# Side-chain recognition between a minibinder and dTTP/UTP pyrophosphatase

The target was dTTP/UTP pyrophosphatase from Eubacteriales.

Target sequence: MIEWILASSSPRRQELLERLPFSFSVEVAQVEETICSSLSPRQNVENLAKQKAEAVARKHPNKWIIGCDTLVALEQHILGKPQDANEARKMLYQLSGKVHSVYTGICIIRAQDSFLKVFSEKTKVHMKQLSEEEVTAYVITGEPLDKAGAYGIQGQGGLYIEGIEGDYYNVMGLPLCRLYKEIMEFYKFY

Starting binder sequence: DFYFDDDDDYEMFLHYANERIELDYRTRADDPNGRPFRDMSLRERLRLGYRLFREFRREFGLPQ

Co-folded model of the target and the binder:
Amino acid sequence: MIEWILASSSPRRQELLERLPFSFSVEVAQVEETICSSLSPRQNVENLAKQKAEAVARKHPNKWIIGCDTLVALEQHILGKPQDANEARKMLYQLSGKVHSVYTGICIIRAQDSFLKVFSEKTKVHMKQLSEEEVTAYVITGEPLDKAGAYGIQGQGGLYIEGIEGDYYNVMGLPLCRLYKEIMEFYKFY
Amino acid sequence: DFYFDDDDDYEMFLHYANERIELDYRTRADDPNGRPFRDMSLRERLRLGYRLFREFRREFGLPQ
């Protein structure tokens, strides 16, 4: 039986991963999450997912680790988690009335046999034009403060999303279909 | 359509809102049906956010 560790404290990722037909435990390690401005959003999110997975894999070299990271980008400009309510407001104004991309990176690693697989998925998200009243009321809820791009599509932030192009669960933080395909291929040959 | 032009003005609203949220919590602590902000659903918090922003604009004579 393969033992999996999800290297993420995100409740959303835990809930989504539970839909797959395998068991896992949760463990995170401290990682400095630094965006490199010279790299694309896709390269950044893959590097961050890898760093998170590597940190846990060093503690558990004989276990299979899934690392994850999610970034919001307006073209090549990456929007991280806001530091406070004012930054959340400014991020929402940057996204208002525009199409942005959500990238989630996945890293699967087992240190014992030097296995490493890194991939990412992109979903385009169409946000409606927001008023100051909508942004301000939404920021007061607190929902934006722990989320990249200052919104969560699965919560009240969904009121502002006109549509998406791609995997919905990728926006929540785990590209379910792509990950399922990768895991099933893994079980087929490993 | 009203928009905050200044970070200081937005922080003034945040201070106003937080005082009201804290006062409402203390008032409701003695009410058996009271519910503090942290126990409110996101929908209830959103409704409160609209109310606080509208009240702030009225109290300070700002455009509606």

Every structure and effect on binding described here was predicted by computation, and none was measured.

## The binder's opening loop and first helix

The first candidate made the changes Phe4Tyr + Leu14Ile + Phe37Tyr in the starting binder, which served as the template. Modelling suggested much poorer binding. In the template, loop residue Phe4 lay against target Glu132 and hydrogen-bonded through its backbone to that residue and target Arg89. Binder Leu14 rested on target Ala85, and binder Phe37 on target Ile140 and Thr141. The new hydroxyls may have suited these close contacts badly, but the candidate could not be placed reliably.

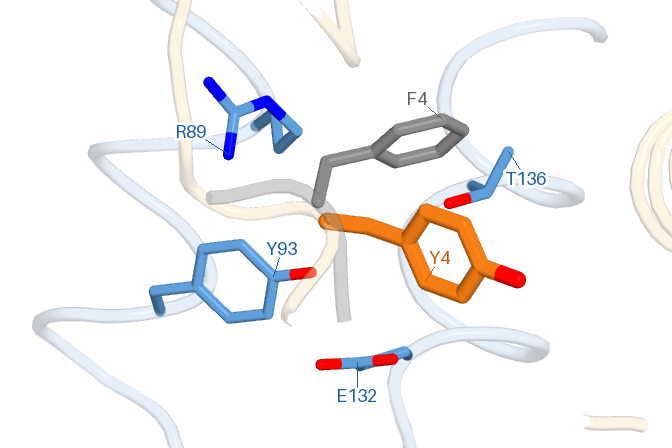
Phe4Tyr near target Arg89, Tyr93, Glu132 and Thr136, with the old side chain gray, the new one orange and target residues blue. Here and below, any dashes link polar atoms that lie close in one sampled model; the text goes by what most predictions agree on, which may be fewer bonds.

Asp7Glu + Tyr10Arg + Arg54Lys likely made a far looser binder. Binder Asp7 had hydrogen-bonded to target Asn86 and paired with target Lys90, while binder Arg54 formed a salt bridge with target Glu133. Both changes kept the charge but altered its reach. Tyr10Arg put a cation where a ring had covered target Asn86 and Arg89. Repulsion was plausible, although no dependable pose emerged to show it.

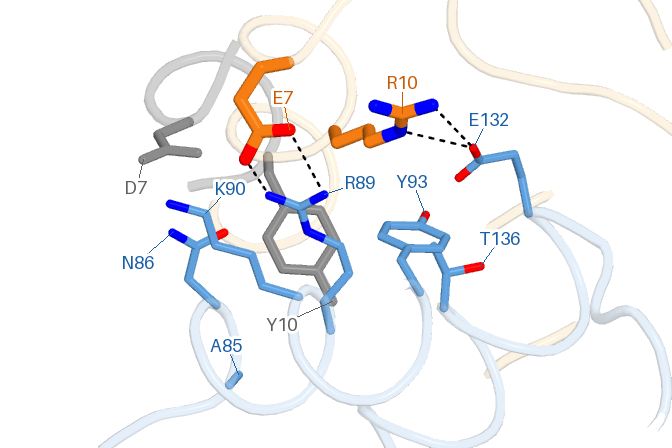
Tyr10Arg and Asp7Glu near target Asn86, Arg89 and Lys90.

The Phe2Ile + Phe4Met + Phe37Tyr variant was seemingly a much weaker binder in the model. Binder Met4 only grazed target Glu132, without the former backbone hydrogen bonds. Binder Ile2 and Tyr37 held no lasting contact, and the bond from binder Asp7 to target Asn86 disappeared. A flexible methionine may have braced the loop less well than a flat ring.

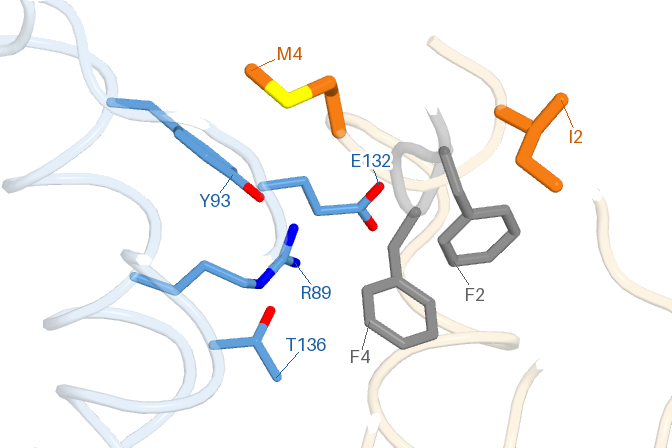
Phe4Met and Phe2Ile near target Arg89 and Glu132.

Phe4Tyr + Phe13Asn + Arg43Phe appeared to hurt predicted binding severely. Binder Phe13, on the first helix, had covered target Thr136 and Ile140, a largely nonpolar surface ill suited to a small amide. Binder Arg43 had merely brushed target Gln156. With no trustworthy pose, the causes could not be separated, though Phe4Tyr had now featured in two large setbacks.

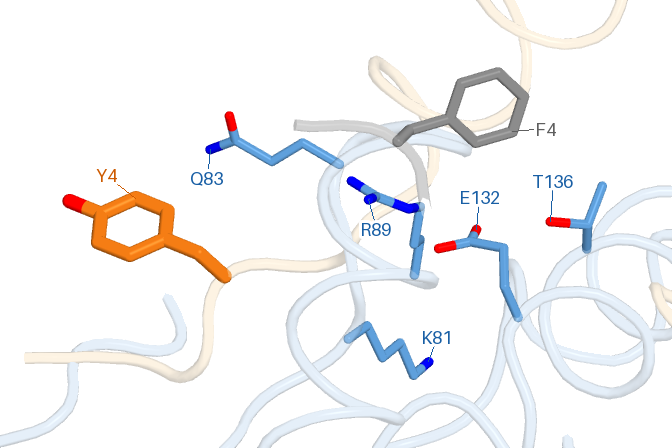
Phe4Tyr, laid onto the template's pose, near target Arg89, Glu132 and Thr136.

## Aromatic rings around target Glu132 and Thr136

With Tyr3Trp + Glu11Asp + Phe13Tyr, binding would probably be unchanged. The larger ring at binder position 3 kept target Glu132 and exchanged target Tyr93 for Ser131. Binder Asp11 lost a faint contact with target Asn86, and binder Tyr13 kept only a light touch on target Thr136. Binder Tyr10 gained target Ala85, perhaps offsetting these losses. The template stayed.

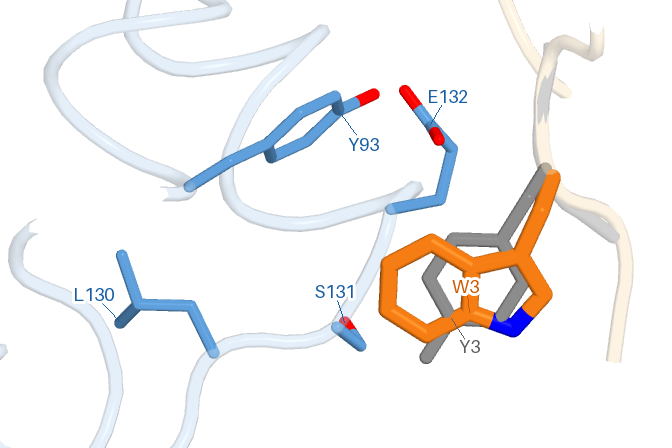
Tyr3Trp near target Tyr93, Ser131 and Glu132.

Carrying Phe2Ala + Phe53Leu, the binder was expected to attach less firmly. Position 2 skimmed target Glu132 both before and after. On the second helix, Leu53 retained target Glu133 and Thr136 but no longer reached Glu132. Binder Arg57 gained packing against target Glu133, while the binder's Asp7 hydrogen bond and Arg54 salt bridge vanished. Removing two rings near target Glu132 may have loosened the surrounding contacts.

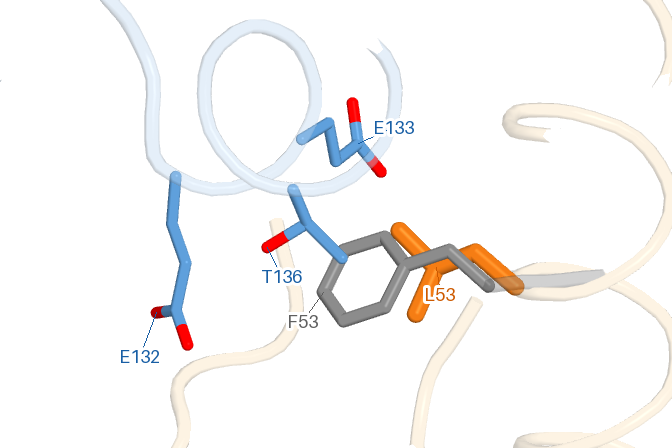
Phe53Leu near target Glu132, Glu133 and Thr136.

## The surface around target Thr141

Predictions for Phe13Tyr + Arg45Met suggested far poorer binding. Binder Arg45, on the second helix, had lain against target Thr141 and hydrogen-bonded to its backbone, a bond that a methionine side chain cannot supply. Because Phe13Tyr had been tolerated in other company, suspicion fell on Arg45Met, though the complex was too uncertain to confirm this.

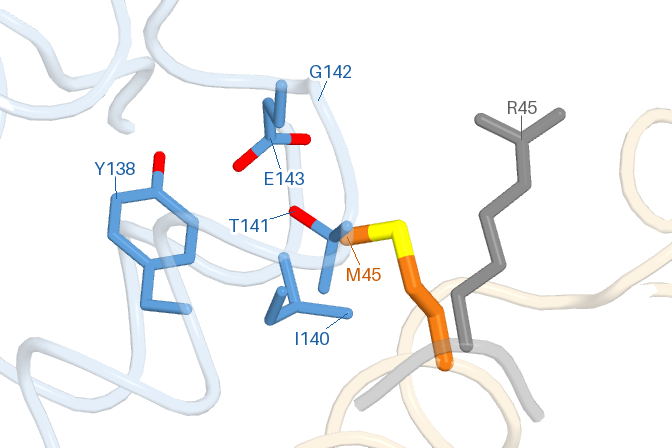
Arg45Met, laid onto the template's pose, near target Ile140, Thr141 and Gly142.

Ile21Gly + Leu42Arg + Leu46Arg likely loosened binding greatly. Binder Leu42 had rested against target Glu143 and Gln156, and binder Leu46 against target Ala137, Tyr138 and Thr141. No convincing arrangement was found for the candidate. Burying long, charged side chains there would presumably be costly, and glycine could have destabilized the first helix where Ile21 had grazed target Ile140.

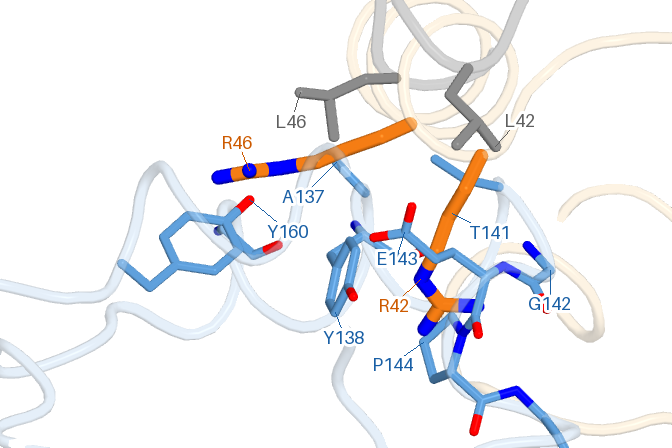
Leu46Arg and Leu42Arg, laid onto the template's pose, near target Ala137, Tyr138, Thr141 and Glu143.

Modelled with the target, Phe37Leu + Arg43His + Arg45Phe seemed a far weaker binder. It too lacked a reliable pose. The changes shrank the loop side chain covering target Ile140 and Thr141, altered the marginal contact with target Gln156, and again removed the donor to the Thr141 backbone. That repetition hinted that the hydrogen bond mattered, without isolating it.

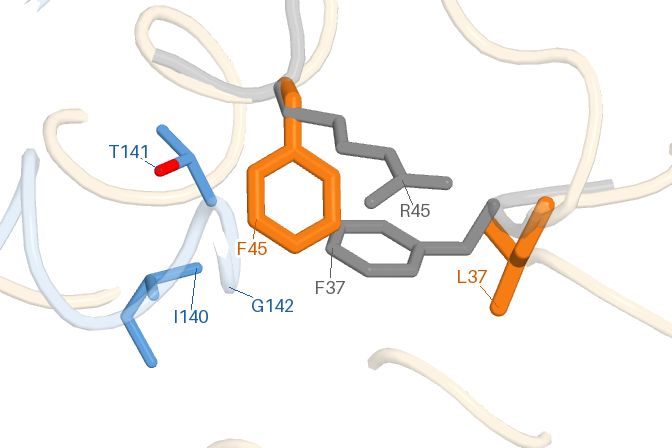
Arg45Phe and Phe37Leu, laid onto the template's pose, near target Ile140, Thr141 and Gly142.

## Target Arg89 and the flanks of the interface

Tyr3Arg + Tyr25Val + Phe56Tyr seemed to help binding in the prediction, and this candidate became the template. Binder Arg3 packed against target Tyr93 and Glu132 as the tyrosine had, while positions 25 and 56 made no persistent target contact before or after. The contacts did not explain the gain. Indeed, like charges now sat close together, binder Arg3 by target Arg89 and binder Glu11 by target Asp84.

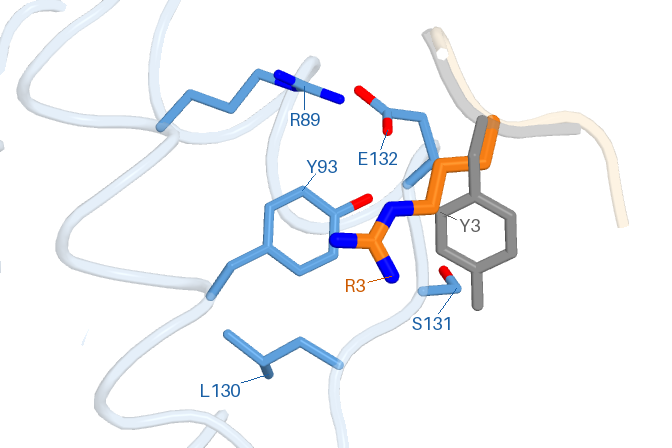
Tyr3Arg near target Arg89, Tyr93 and Glu132.

Adding Tyr10Phe + Phe53Leu would probably improve binding, and both changes were carried forward. Binder Phe10 kept target Asn86 and Arg89 and added Ala85 and Thr136, suggesting that the ring settled better without its hydroxyl. Binder Leu53 again gave up target Glu132, but binder Phe2 now packed there. Binder Phe4 gained target Thr136 and kept a backbone bond to Glu132 while losing the one to Arg89. The binder's Arg54 salt bridge went, as did the like-charge pairing at its Glu11. Since Phe53Leu had earlier accompanied a decline, its value possibly depended on keeping Phe2.

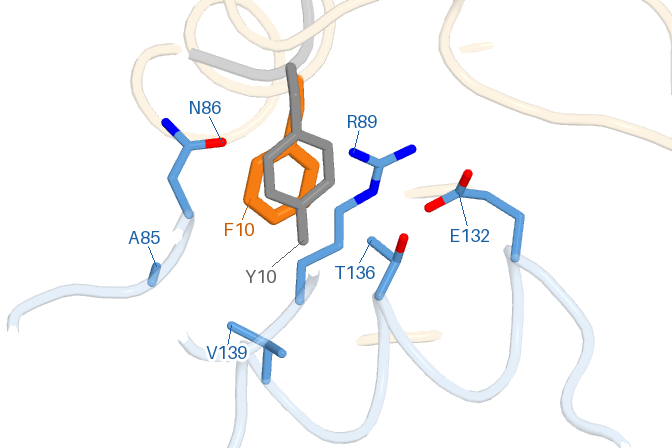
Tyr10Phe near target Ala85, Asn86, Arg89 and Thr136.

With Arg3Val + Phe13Met + Leu42Val, the binder was predicted to attach much less firmly than the new template. Binder Val3 lost target Tyr93 and scarcely reached Glu132, whereas binder Met13 still covered target Thr136 and Ile140. Binder Val42 gained a backbone hydrogen bond to target Gln156 but lost Glu143, and binder Leu46 left target Tyr138. A new salt bridge from binder Asp7 to target Arg89 apparently could not repay the lost packing.

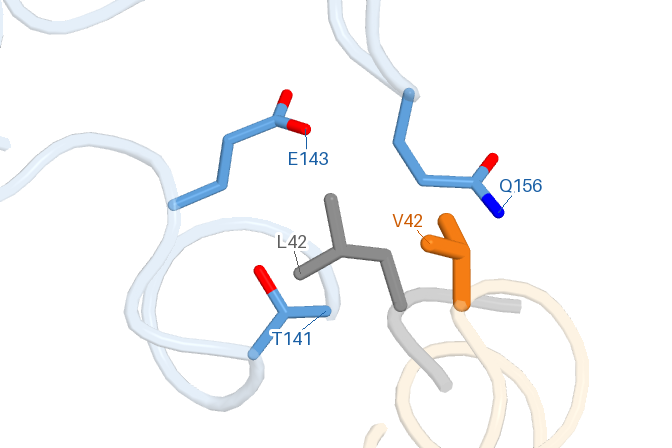
Leu42Val near target Thr141, Glu143 and Gln156.

## The second helix, from target Glu133 to Gln156

Modelling Glu22Gly + Leu46Met + Tyr50Phe suggested essentially unchanged binding, so the template remained. Binder Met46 traded target Tyr138 for Gln156, Leu159 and Tyr160, and binder Phe37 picked up target Ile140. Binder Phe50 covered target Glu133, Glu134 and Ala137 just as tyrosine had. Position 22 held no contact, but a glycine within the first helix may have cancelled any benefit from the wider packing.

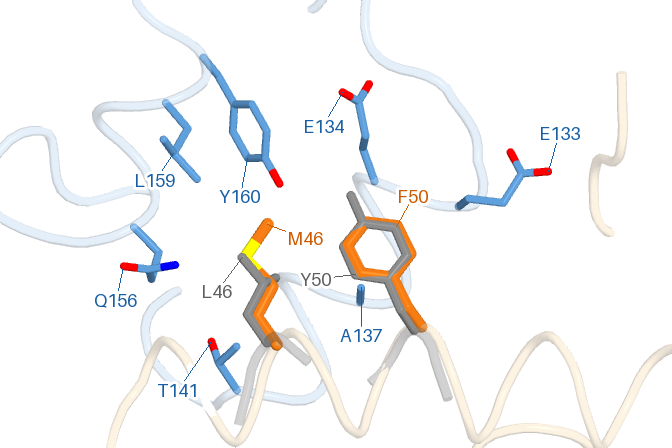
Leu46Met and Tyr50Phe near target Glu133, Ala137, Gln156, Leu159 and Tyr160.

Asp6Ser + Arg26Ala + Leu46Met likely made a tighter binder, and it became the template. This time binder Met46 kept target Tyr138 and Thr141, exchanging Ala137 for Gln156. Binder Phe37 again gained target Ile140, while binder Phe4 lost target Thr136. Methionine's flexible nonpolar chain plausibly suited this site. Positions 6 and 26 had no stable target contact, yet indirect contributions from them could not be excluded.

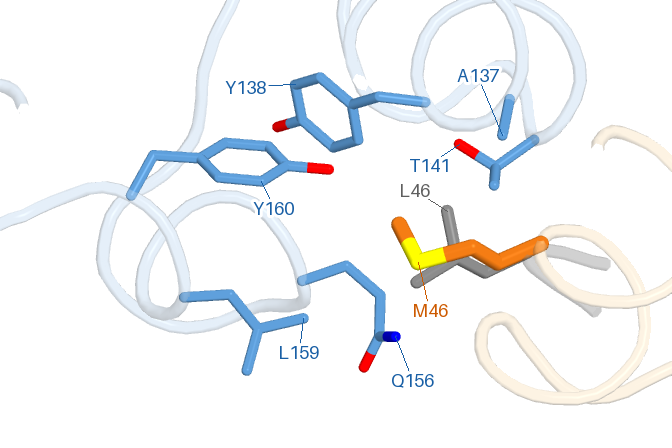
Leu46Met near target Ala137, Tyr138, Thr141 and Gln156.

In its modelled complex, Glu11Ser + His15Asp + Tyr50Phe was seemingly no different as a binder, and it was not adopted. Binder Ser11 preserved the hydrogen bond that Glu11 now made to target Asn86, and position 15 stayed out of contact. Binder Phe50 added target Glu134 to Glu133 and Ala137, and binder Phe4 regained its backbone bond to target Arg89. The hydroxyl of Tyr50 again looked dispensable.

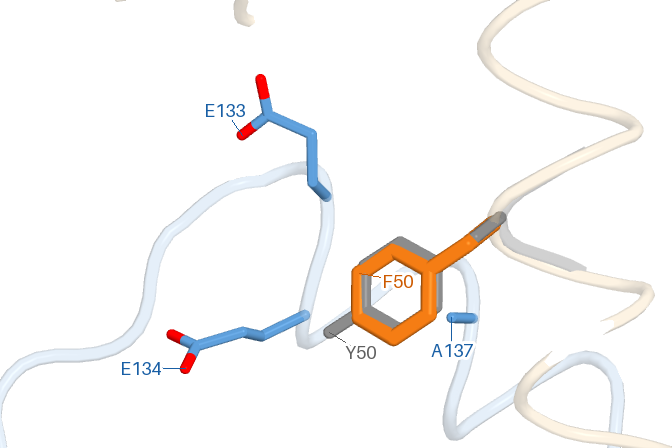
Tyr50Phe near target Glu133, Glu134 and Ala137.

Phe13Met + Arg43Val + Leu53Tyr appeared to damage computed binding heavily. Binder residues 13 and 53 had both packed on target Thr136, so the changes disturbed that spot from both helices, while Arg43Val replaced a slight contact with target Gln156. Tyrosine's hydroxyl may have fitted poorly where leucine and phenylalanine had been accommodated, and Phe13Met had accompanied a large decline before. No credible pose was available to distinguish these explanations.

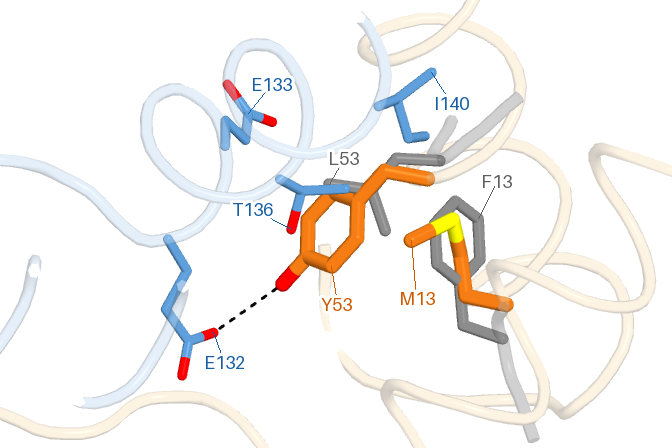
Leu53Tyr and Phe13Met near target Glu133, Thr136 and Ile140.

Under Glu11His + Leu42His + Met46Ser, binding would probably be compromised. Binder His11 packed on target Asn86 without a hydrogen bond, which binder Asp7 supplied instead. Binder His42 left target Gln156, lay against Thr141 and Glu143, and hydrogen-bonded to the latter. Binder Ser46 only brushed target Ala137, Thr141 and Gln156. Binder Phe4 gained packing on target Arg89, but binder Phe10 lost target Thr136. The new polar contacts apparently did not make up for lost nonpolar bulk.

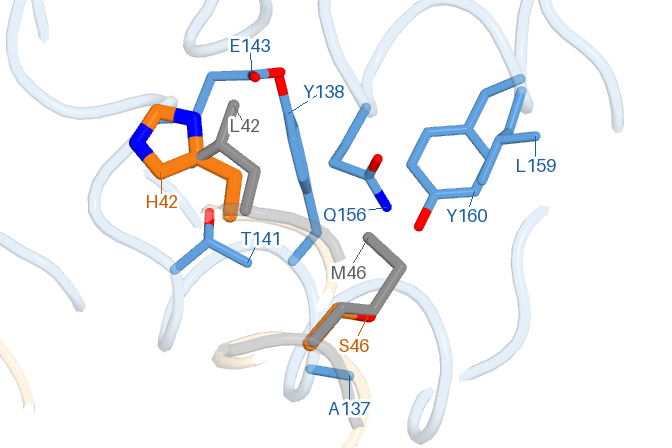
Met46Ser and Leu42His near target Tyr138, Thr141, Glu143 and Gln156.

## What the target wanted from a binder

The best design combined Tyr3Arg + Asp6Ser + Tyr10Phe + Tyr25Val + Arg26Ala + Leu46Met + Phe53Leu + Phe56Tyr. It was predicted to bind far better than the starting binder, with a confidently modelled interface.

Final binder sequence: DFRFDSDDDFEMFLHYANERIELDVATRADDPNGRPFRDMSLRERMRLGYRLLREYRREFGLPQ

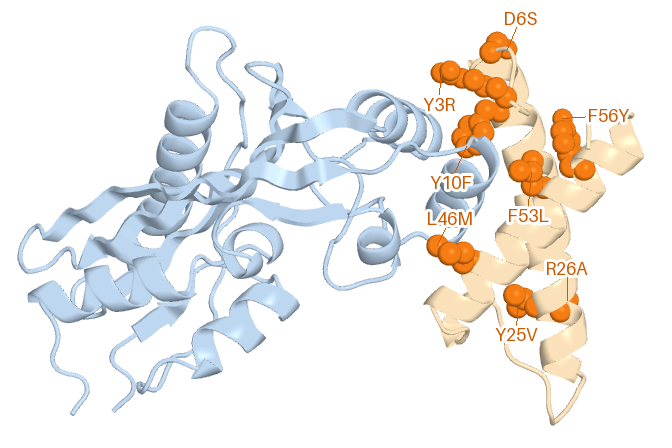
The final complex, with the target pale blue, the binder pale orange and side chains that differ from the start as orange spheres.

Because changes always came in groups, each preference remained an inference. The predictions favored a nonpolar core of binder Phe10 across target Ala85, Asn86, Arg89 and Thr136, Phe13 over target Thr136 and Ile140, Leu14 on target Ala85, and Phe37 on target Ile140. In the opening loop, they favored Phe2 and Phe4 against target Glu132, with a large side chain between them.

Along the second helix, the predictions favored Leu42 beside target Glu143 and Gln156, methionine or leucine at 46 against target Tyr138 and Thr141, an aromatic ring at 50 over target Ala137, and leucine or phenylalanine at 53 on target Thr136. The best design's polar anchors included binder Asp7 with target Lys90, a hydrogen-bonding residue at 11 with target Asn86, binder Arg45 with the target Thr141 backbone, and binder Arg57 with target Glu133.

The predictions disfavored candidates that replaced binder Phe4, Phe37, Leu42 or Arg45, put arginine at 10 or 46, placed asparagine or methionine at 13, or shrank position 3 to valine or position 46 to serine.